# Minibinder variants against a sigma-70 ECF-like HTH domain

The binder covered a mostly helical surface of its target, an RNA polymerase sigma-70 ECF-like HTH domain-containing protein, where aromatic and aliphatic side chains lay beside polar and charged ones. All structures and effects on binding described here were computed predictions, not measurements.

Target sequence: MSEVTKLLERARQGDASAWNQVVALIYDDLKRIARSVLAGQSSATFNPTALVHDCYLRLARAGAEGVHDRAHFMALAARAMRQLLLNHARDRVAQKRGGGAVMTTLSDDERSADLEAEHLISISTALERLEQEQPRWVQVIECRVFAGMSEQETADALATPLRTVQRQYADARVALARIMQSTSSPA

Starting minibinder, 88 residues: MSRRFIIYFFIHFLFDVLRTRRSGEIDEEVFRRFTAKVVKSLREALQHPTPEIEELMKRLLTADPEEFQKVLPKLKAAVEEFLAEENR

Computed backbone of the complex, before any changes:
Amino acid sequence: MSEVTKLLERARQGDASAWNQVVALIYDDLKRIARSVLAGQSSATFNPTALVHDCYLRLARAGAEGVHDRAHFMALAARAMRQLLLNHARDRVAQKRGGGAVMTTLSDDERSADLEAEHLISISTALERLEQEQPRWVQVIECRVFAGMSEQETADALATPLRTVQRQYADARVALARIMQSTSSPA
Amino acid sequence: MSRRFIIYFFIHFLFDVLRTRRSGEIDEEVFRRFTAKVVKSLREALQHPTPEIEELMKRLLTADPEEFQKVLPKLKAAVEEFLAEENR
Repeated sequence: MSEVTKLLERARQGDASAWNQVVALIYDDLKRIARSVLAGQSSATFNPTALVHDCYLRLARAGAEGVHDRAHFMALAARAMRQLLLNHARDRVAQKRGGGAVMTTLSDDERSADLEAEHLISISTALERLEQEQPRWVQVIECRVFAGMSEQETADALATPLRTVQRQYADARVALARIMQSTSSPA
Repeated sequence: MSRRFIIYFFIHFLFDVLRTRRSGEIDEEVFRRFTAKVVKSLREALQHPTPEIEELMKRLLTADPEEFQKVLPKLKAAVEEFLAEENR
């Protein structure tokens, strides 16, 4: 039984100190994951603190009464992080178009950041198509790829057997590649 | 659990927003925007906050970091008391 699980039990029994401790641990986990996700980007254009802040505001709006354990909360956070990264990518693309001709010569870092932003938008579009038929597969991608959760953490978060998560992840990657190939070749 | 968790999380969030403003990680505009959004969400989660809680939240909306640091512990204590009285 994890430290968070024990604290949640005490908090449910009315221990206000336990509530403060649970929240601090979960908030620290979110900041750590946000820093890891942003460090994996070749451009450091997004503040981890701002990502955590926006992530939590989205979670509060989407599921005020839906959180019943740490694993479920982390699944909700995975979805929120995908949405926030997508918004950042869209803002970068829009700023490039709306910023005028100031950027006539791009550094290698700026080209890499632009390509990463366009790639994320492409992946998110493909995920929207996949979600219409396979919403569970999209949840697995959000946990594994955007939140950086392990296979076991994902299985726990989605209440799904580990073997099934492994299969869904593999299938989702193949399906995404096919969707992205078909949309990247418009005439 | 979700309502009390969310209330405690928003209080913790306000402490972190203050810390990051004082360290320079976020600027004044971001600080104001996040404070306003969190106060709105906190009011909704509390549902019927006491007049004391409402006044403390109102002060946060216009507080500079020095005043924010004075008000926020008072808000935390008032919210904790409010939640304790709901259990009676």

In the starting design, which served as the first lead, binder helix 1 lay across target Trp19, Val23, Tyr27, His53 and Tyr56, while helix 2 reached target Ala50. All mutations were made in the binder, and residues belong to it unless marked as the target's.

## 1. Phe13→Thr

Phe13, in helix 1, rested against target Tyr27 and His53. Once Phe13→Thr was introduced, the binder was predicted to be neither tighter nor weaker, and the starting design remained the lead. Threonine kept only the contact with target Tyr27, while Phe5 gained one with target Val67. The aromatic ring appeared dispensable here.

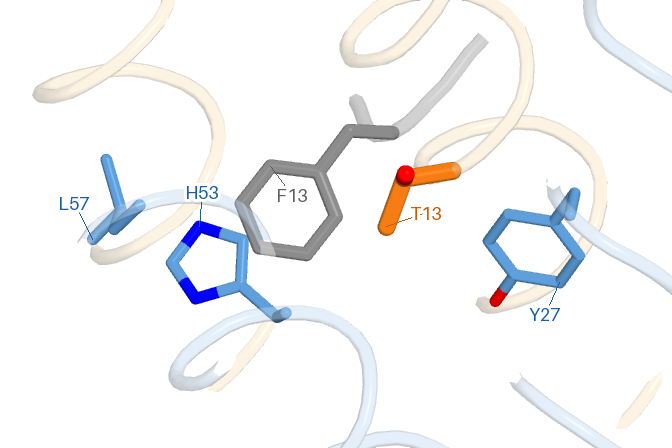
Phe13→Thr, with the old side chain in gray, the new one in orange, and target Tyr27, His53 and Leu57 in blue. The close-ups each come from a single predicted structure, whose polar contacts are dashed; the text goes by what most predictions agree on, which may be fewer bonds.

## 2. Arg3→Asn/Asp16→Ser/Lys37→Glu

Asp16, in helix 1, lay against target Tyr27, hydrogen-bonded to it and formed a salt bridge with target Lys31. Arg3 in helix 1 and Lys37 in helix 2 had no stable partners. The variant underperformed the current lead in predicted binding and was dropped. It could not be placed reliably on the target. Losing the aspartate's charge and reach was a plausible cause, though the other mutations may have contributed.

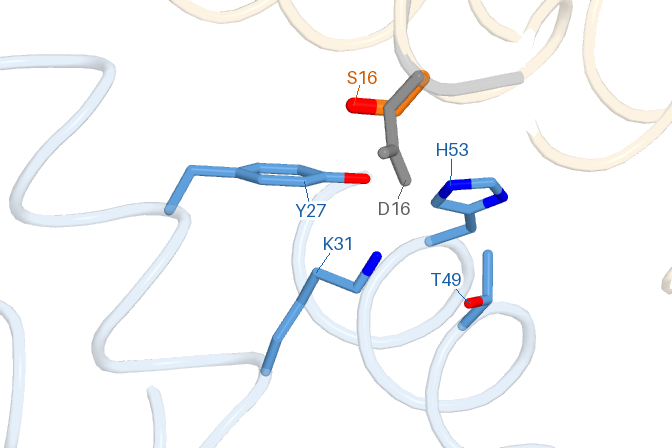
Asp16→Ser, with the variant laid onto the earlier pose, near target Tyr27, Lys31, Thr49 and His53.

## 3. Arg4→Glu/Ile6→Met/Phe34→Asp

In helix 1, Arg4 leaned on target Trp19 and Ile6 grazed target Tyr56 and Ala60. In helix 2, Phe34 met target Ala50. The computed verdict for binding was improvement, and this variant became the lead.

Glu4 stayed on target Trp19, Met6 settled against target Tyr56, and Asp34 brushed target Asn47, Thr49 and Ala50. Flexible methionine may have fitted the tyrosine better, and aspartate may have suited a partly polar edge, but their effects were not separated.

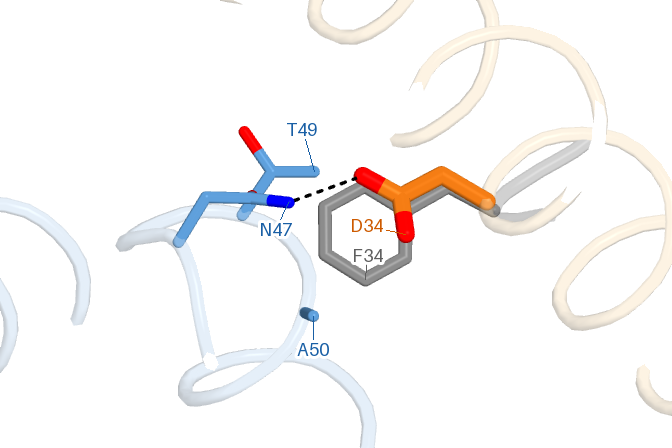
Phe34→Asp, with the old binder laid onto the new pose, near target Asn47, Thr49 and Ala50.

## 4. Lys37→Met/Arg43→Lys

In the current lead, Lys37 touched target His53 and formed a salt bridge with target Asp54. Arg43, also in helix 2, made no lasting contact. The pair strengthened modelled binding and was carried forward.

Met37 lay against target Ala50 and His53, and Asp34 closed in on target Thr49, while Met1 lost target Val67 and Phe10 lost target Leu57. Nonpolar packing at position 37 may have outweighed the salt bridge, although neither mutation was tested alone.

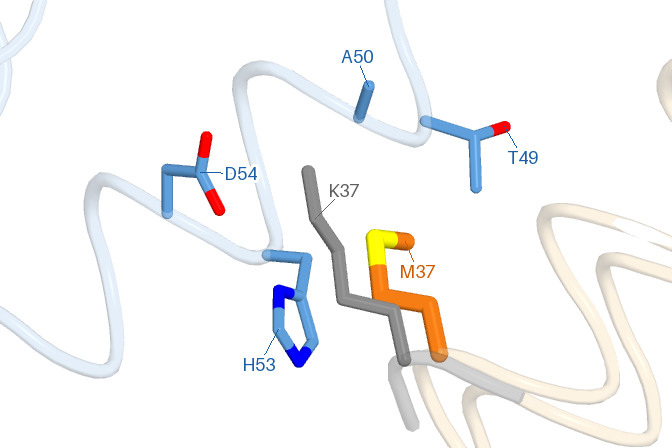
Lys37→Met beside target Thr49, Ala50, His53 and Asp54.

## 5. Phe10→Tyr/Asp34→Ile

Phe10, in helix 1, contacted target Tyr56, and Asp34 contacted target Thr49. Under these mutations the predicted interface became weaker, so neither was kept.

Tyr10 retained its partner, Ile34 met target Ala50 and Tyr8 gained target Val23. However, Met37 lost target Ala50, and Ser41 lost a hydrogen bond to target His53. Either the added hydroxyl or the branched isoleucine could have unsettled helix 2.

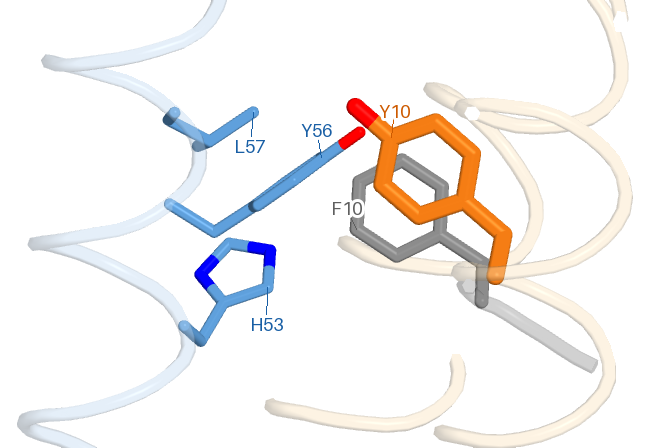
Phe10→Tyr beside target His53, Tyr56 and Leu57.

## 6. Phe5→Trp/Met6→Phe

Phe5, in helix 1, sat among target Trp19, Val22, Val23, Ile26 and Tyr56, the last of which Met6 also touched. Predicted affinity fell sharply, and the lead stood.

Trp5 hydrogen-bonded to target Tyr56, including through the backbone, but lost target Val23. Phe6 met target Tyr56 and Ala60, Phe10 regained target Leu57, and Asp34 left target Thr49. The larger rings may have crowded a well-filled site, at a cost the new bonds could not repay.

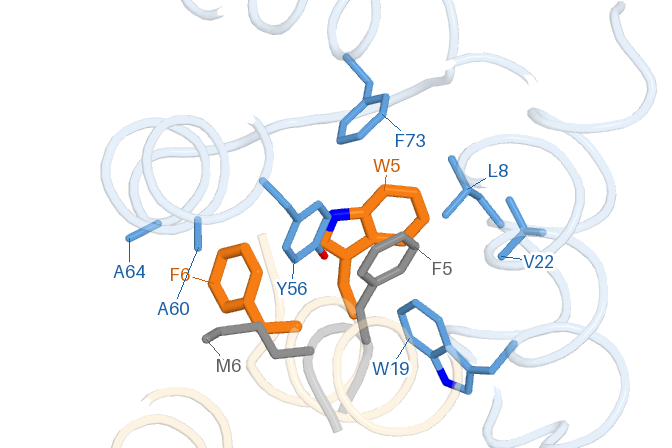
Phe5→Trp/Met6→Phe among target residues including Trp19, Val22, Tyr56 and Ala60.

## 7. Phe10→Ile

This single mutation replaced the ring that lay against target Tyr56. With it, the binder became far weaker in the prediction, and it was discarded. Ile10 had no stable contact, while Asp34 lost target Thr49 and Met37 lost target Ala50. Hydrophobicity alone seemed insufficient, probably because the shorter, β-branched side chain lacked phenylalanine's reach and flat face.

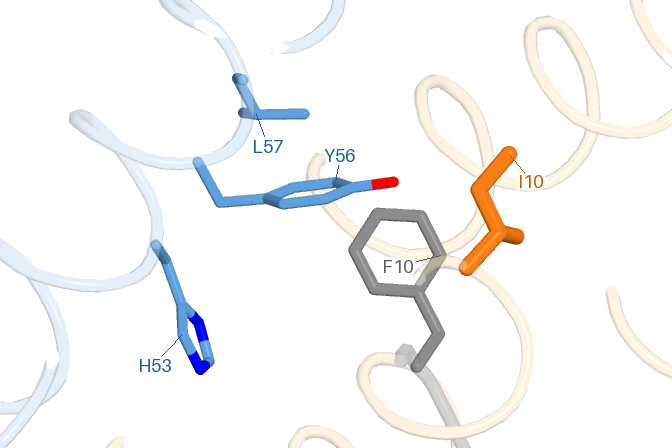
Phe10→Ile beside target His53, Tyr56 and Leu57.

## 8. Glu28→Asp/Val30→Ile/Met37→Tyr

Along helix 2, Glu28 had no regular partner, Val30 skimmed target Asn47, and Met37 covered target Ala50 and His53. The variant roughly matched the current lead in computed binding and was not adopted. Asp28 and Ile30 behaved like their predecessors, while Tyr37 only brushed the methionine's partners. Position 37 thus seemed to tolerate looser packing.

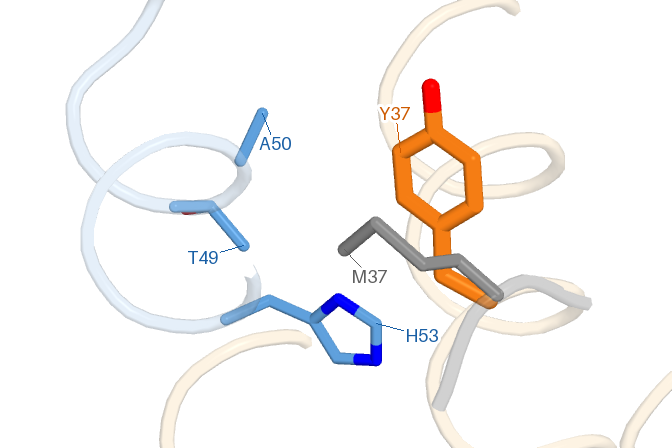
Met37→Tyr beside target Thr49, Ala50 and His53.

## 9. Phe13→Arg/Val38→Trp/Ser41→Asp

Phe13 by now contacted target Tyr27, Thr49, Val52 and His53. From helix 2, Val38 grazed that histidine and Ser41 hydrogen-bonded to it. The predicted verdict was severe impairment, and the lead was unchanged. No dependable binding arrangement emerged. Two new charges and a bulky indole may have been too much for the area around target His53.

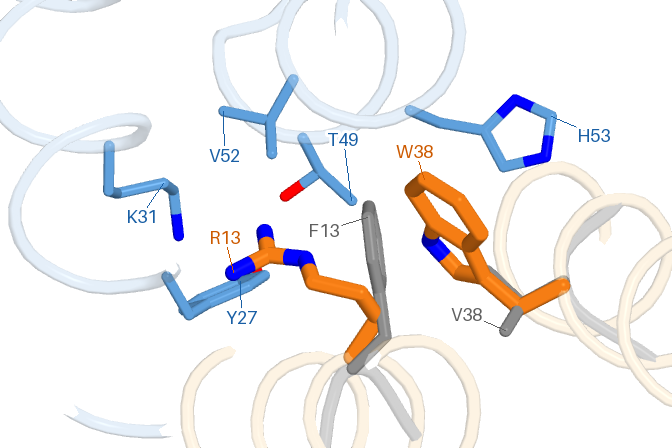
Phe13→Arg/Val38→Trp, with the variant laid onto the earlier pose, near target Tyr27, Thr49, Val52 and His53.

## 10. Phe13→Thr

The mutation from variant 1 recurred in a lead where Phe13 touched target Thr49 and Val52 as well as target Tyr27 and His53. It strengthened predicted binding and joined the lead.

Thr13 contacted only target Tyr27. Phe10 gained target His53 and Leu57, Met1 regained target Val67, and Asp34 lost target Thr49. Removing the ring may have let Phe10 seat more fully. Since the same mutation had been neutral earlier, its benefit apparently depended on the mutations adopted in between.

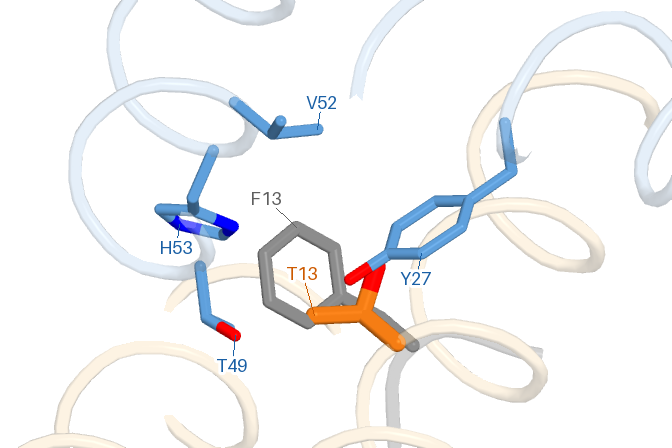
Phe13→Thr beside target Tyr27, Thr49, Val52 and His53.

## 11. Phe9→Asp/Phe10→Val/Glu25→Asp

Phe9, in helix 1, nestled among target Val23, Tyr27, Leu30, Val52 and Tyr56, and Phe10 met target His53, Tyr56 and Leu57. Glu25, in a loop, formed a salt bridge with target Arg35. Under these mutations the modelled interface became much weaker, and they were dropped.

The binder took a different pose, with Asp9 salt-bridged to target Arg136, Val10 disengaged, and Asp25 grazing target Arg163 and Arg167. Removing two rings and facing a charge toward a hydrophobic patch probably disfavored the original site.

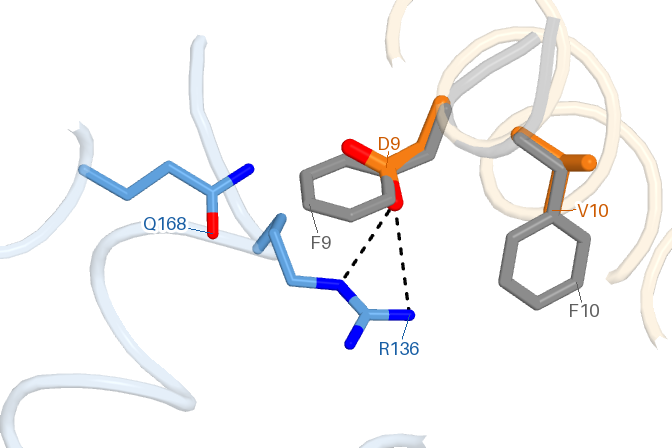
Phe9→Asp/Phe10→Val, with the old binder laid onto the new pose, near target Arg136 and Gln168.

## 12. Tyr8→Phe/Arg33→Asn/Ser41→Tyr

Tyr8, in helix 1, lay on target Ala16, Trp19 and Asn20. In helix 2, Arg33 skimmed target Asn47 and Ser41 hydrogen-bonded to target His53. Predicted affinity dropped steeply, so the lead was retained. The binder's placement was too uncertain to assign contacts. Extra bulk at position 41 or the missing hydroxyl at position 8 might have been responsible.

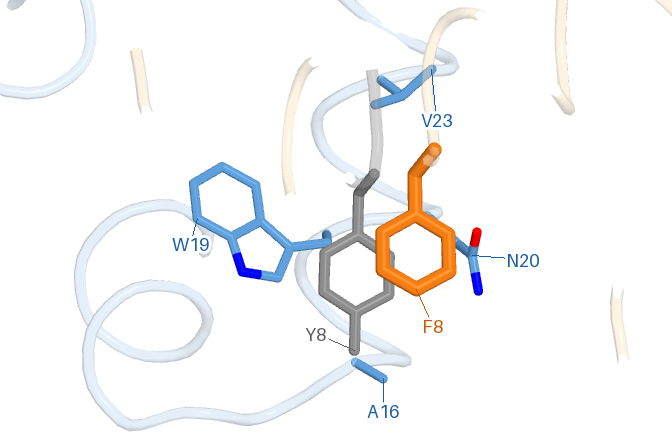
Tyr8→Phe beside target Ala16, Trp19, Asn20 and Val23.

## 13. Phe9→Tyr/Asp16→Ile

Phe9 occupied the hydrophobic patch around target Leu30 and Val52, and Asp16 made polar bonds to target Tyr27 and Lys31. Once both were mutated, the binder was expected to be far weaker, and the variant was set aside. It had no trustworthy pose. Burying a hydroxyl and removing the aspartate's bonds were both plausible costs.

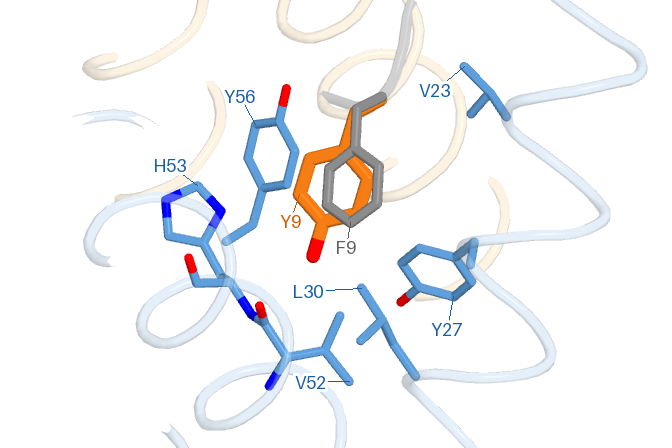
Phe9→Tyr, with the variant laid onto the earlier pose, near target Val23, Tyr27, Leu30, Val52 and Tyr56.

## 14. Glu4→Asp

Glu4 rested on target Trp19. The binder carrying Glu4→Asp was about level with the current lead in predicted binding, and glutamate stayed. Asp4 kept the tryptophan contact, Phe5 gained target Val67 and Met6 gained target Ala60, while Glu25 lost its salt bridge to target Arg35. Side-chain length seemed to matter little here.

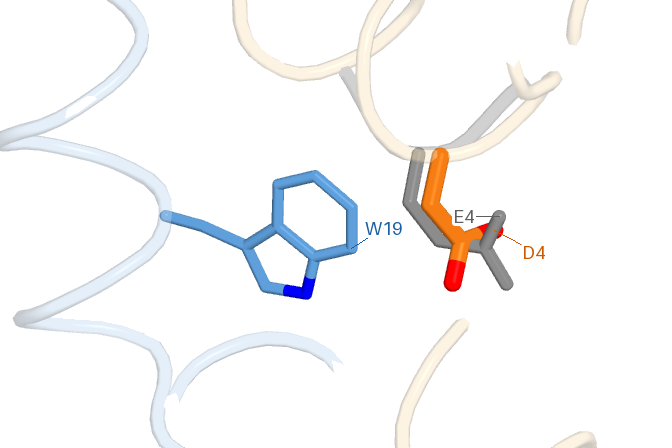
Glu4→Asp beside target Trp19.

## 15. Val38→Glu

Val38, in helix 2, sat against target His53. The computed verdict on Val38→Glu was a large impairment, and valine was kept. Glu38 still touched the histidine and even hydrogen-bonded to it, so the contacts did not explain the result. One possibility was the cost of stripping water from a partly buried carboxylate.

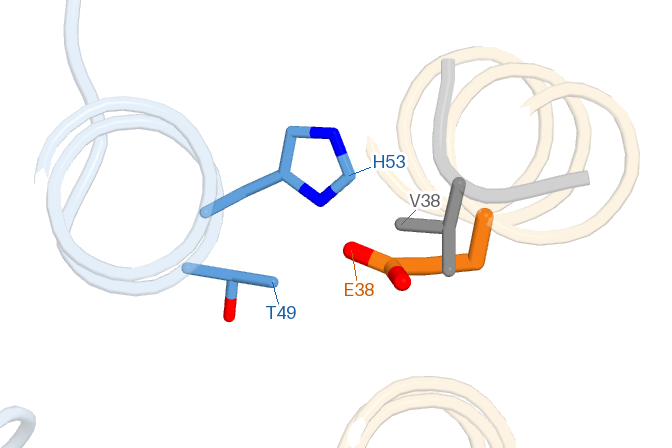
Val38→Glu beside target Thr49 and His53.

## 16. Tyr8→His/Phe10→Tyr/Lys76→Val

Tyr8 covered target Ala16, Trp19 and Asn20, and Phe10 covered target His53, Tyr56 and Leu57. Lys76, in helix 4, just reached target Asn20. Together the mutations greatly weakened modelled binding and were rejected.

His8 held only target Trp19, Tyr10 lacked the contact with target Leu57, Val76 had no stable partner, and Phe9 lost target Val23. Thinner packing along helix 1 was a likely cause, though no single mutation could be blamed.

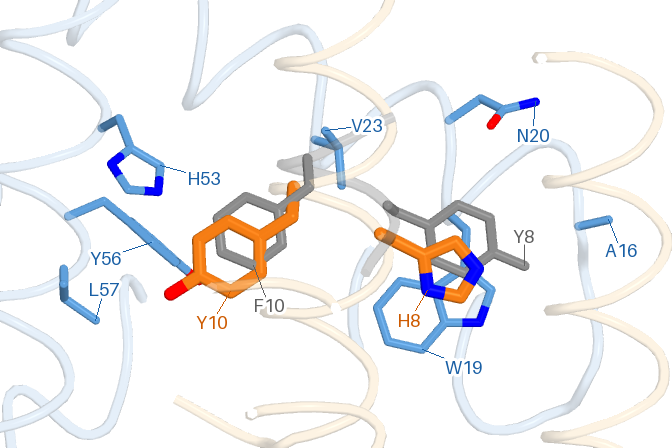
Tyr8→His/Phe10→Tyr among target residues including Trp19, Asn20, His53, Tyr56 and Leu57.

## 17. Phe10→Leu/Val38→Ala

Phe10 and Val38 both touched target His53, and Phe10 also met target Tyr56 and Leu57. Under this pair the predicted interface became much weaker, leaving the lead in place.

The pose shifted, with Leu10 only grazing target Tyr56 and Ala38 out of regular contact. Met1 lost target Val67, and Thr13 lost target Tyr27. The smaller side chains probably left the space around the histidine underfilled.

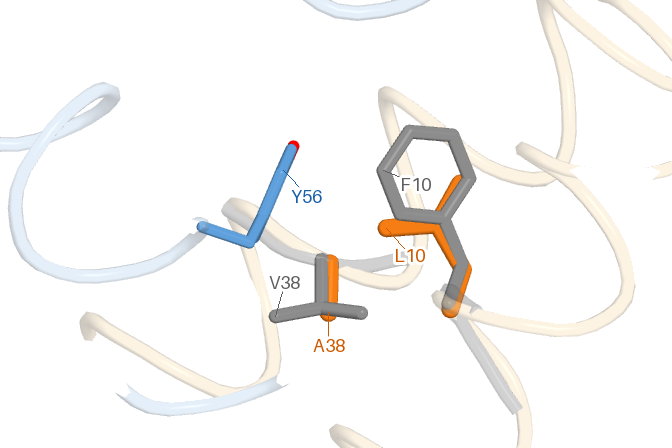
Phe10→Leu/Val38→Ala, with the old binder laid onto the new pose, near target Tyr56.

## The resulting design and the target's preferences

Variant 10 was the best overall and was predicted to bind far better than the start, with a confidently modelled interface. It carried Arg4→Glu/Ile6→Met/Phe13→Thr/Phe34→Asp/Lys37→Met/Arg43→Lys.

Final sequence: MSREFMIYFFIHTLFDVLRTRRSGEIDEEVFRRDTAMVVKSLKEALQHPTPEIEELMKRLLTADPEEFQKVLPKLKAAVEEFLAEENR

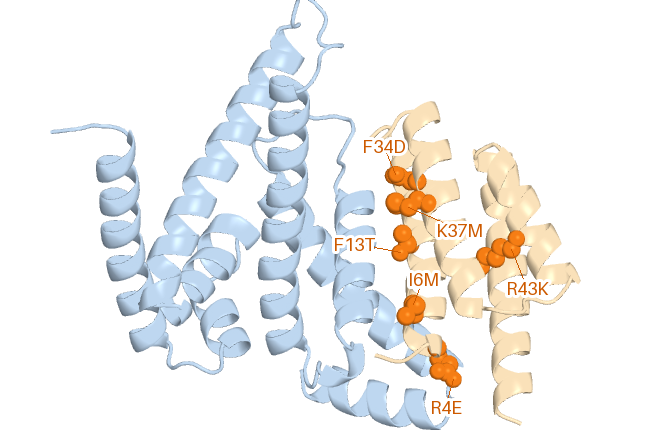
The whole final complex, with the target in pale blue, the binder in pale orange, and side chains that differ from the start as orange spheres.

The predictions favored an aromatic face on helix 1, with Phe5 and Tyr8 around target Trp19, Phe9 between target Tyr27 and Tyr56, and Phe10 against target His53, Tyr56 and Leu57. The evidence was clearest for Phe10, since every variant replacing it fared worse, including one with no other mutation. Beside this face, they favored Asp16 paired with target Tyr27 and Lys31 and, in the later background, a small threonine at position 13.

On helix 2, the favored design surrounded target His53 with nonpolar Met37 and Val38 and a small hydrogen-bonding Ser41, while Asp34 hydrogen-bonded to target Asn47. Positions 4 and 37 allowed some variation.

The predictions argued against an acid at position 38 and shorter aliphatic side chains at position 10. Less directly, because the mutations came in groups, they disfavored larger rings at positions 5 and 6, added polarity at position 9, and replacing Tyr8, Asp16 or Ser41. A close nonpolar fit in the core appeared to count for more than an extra hydrogen bond.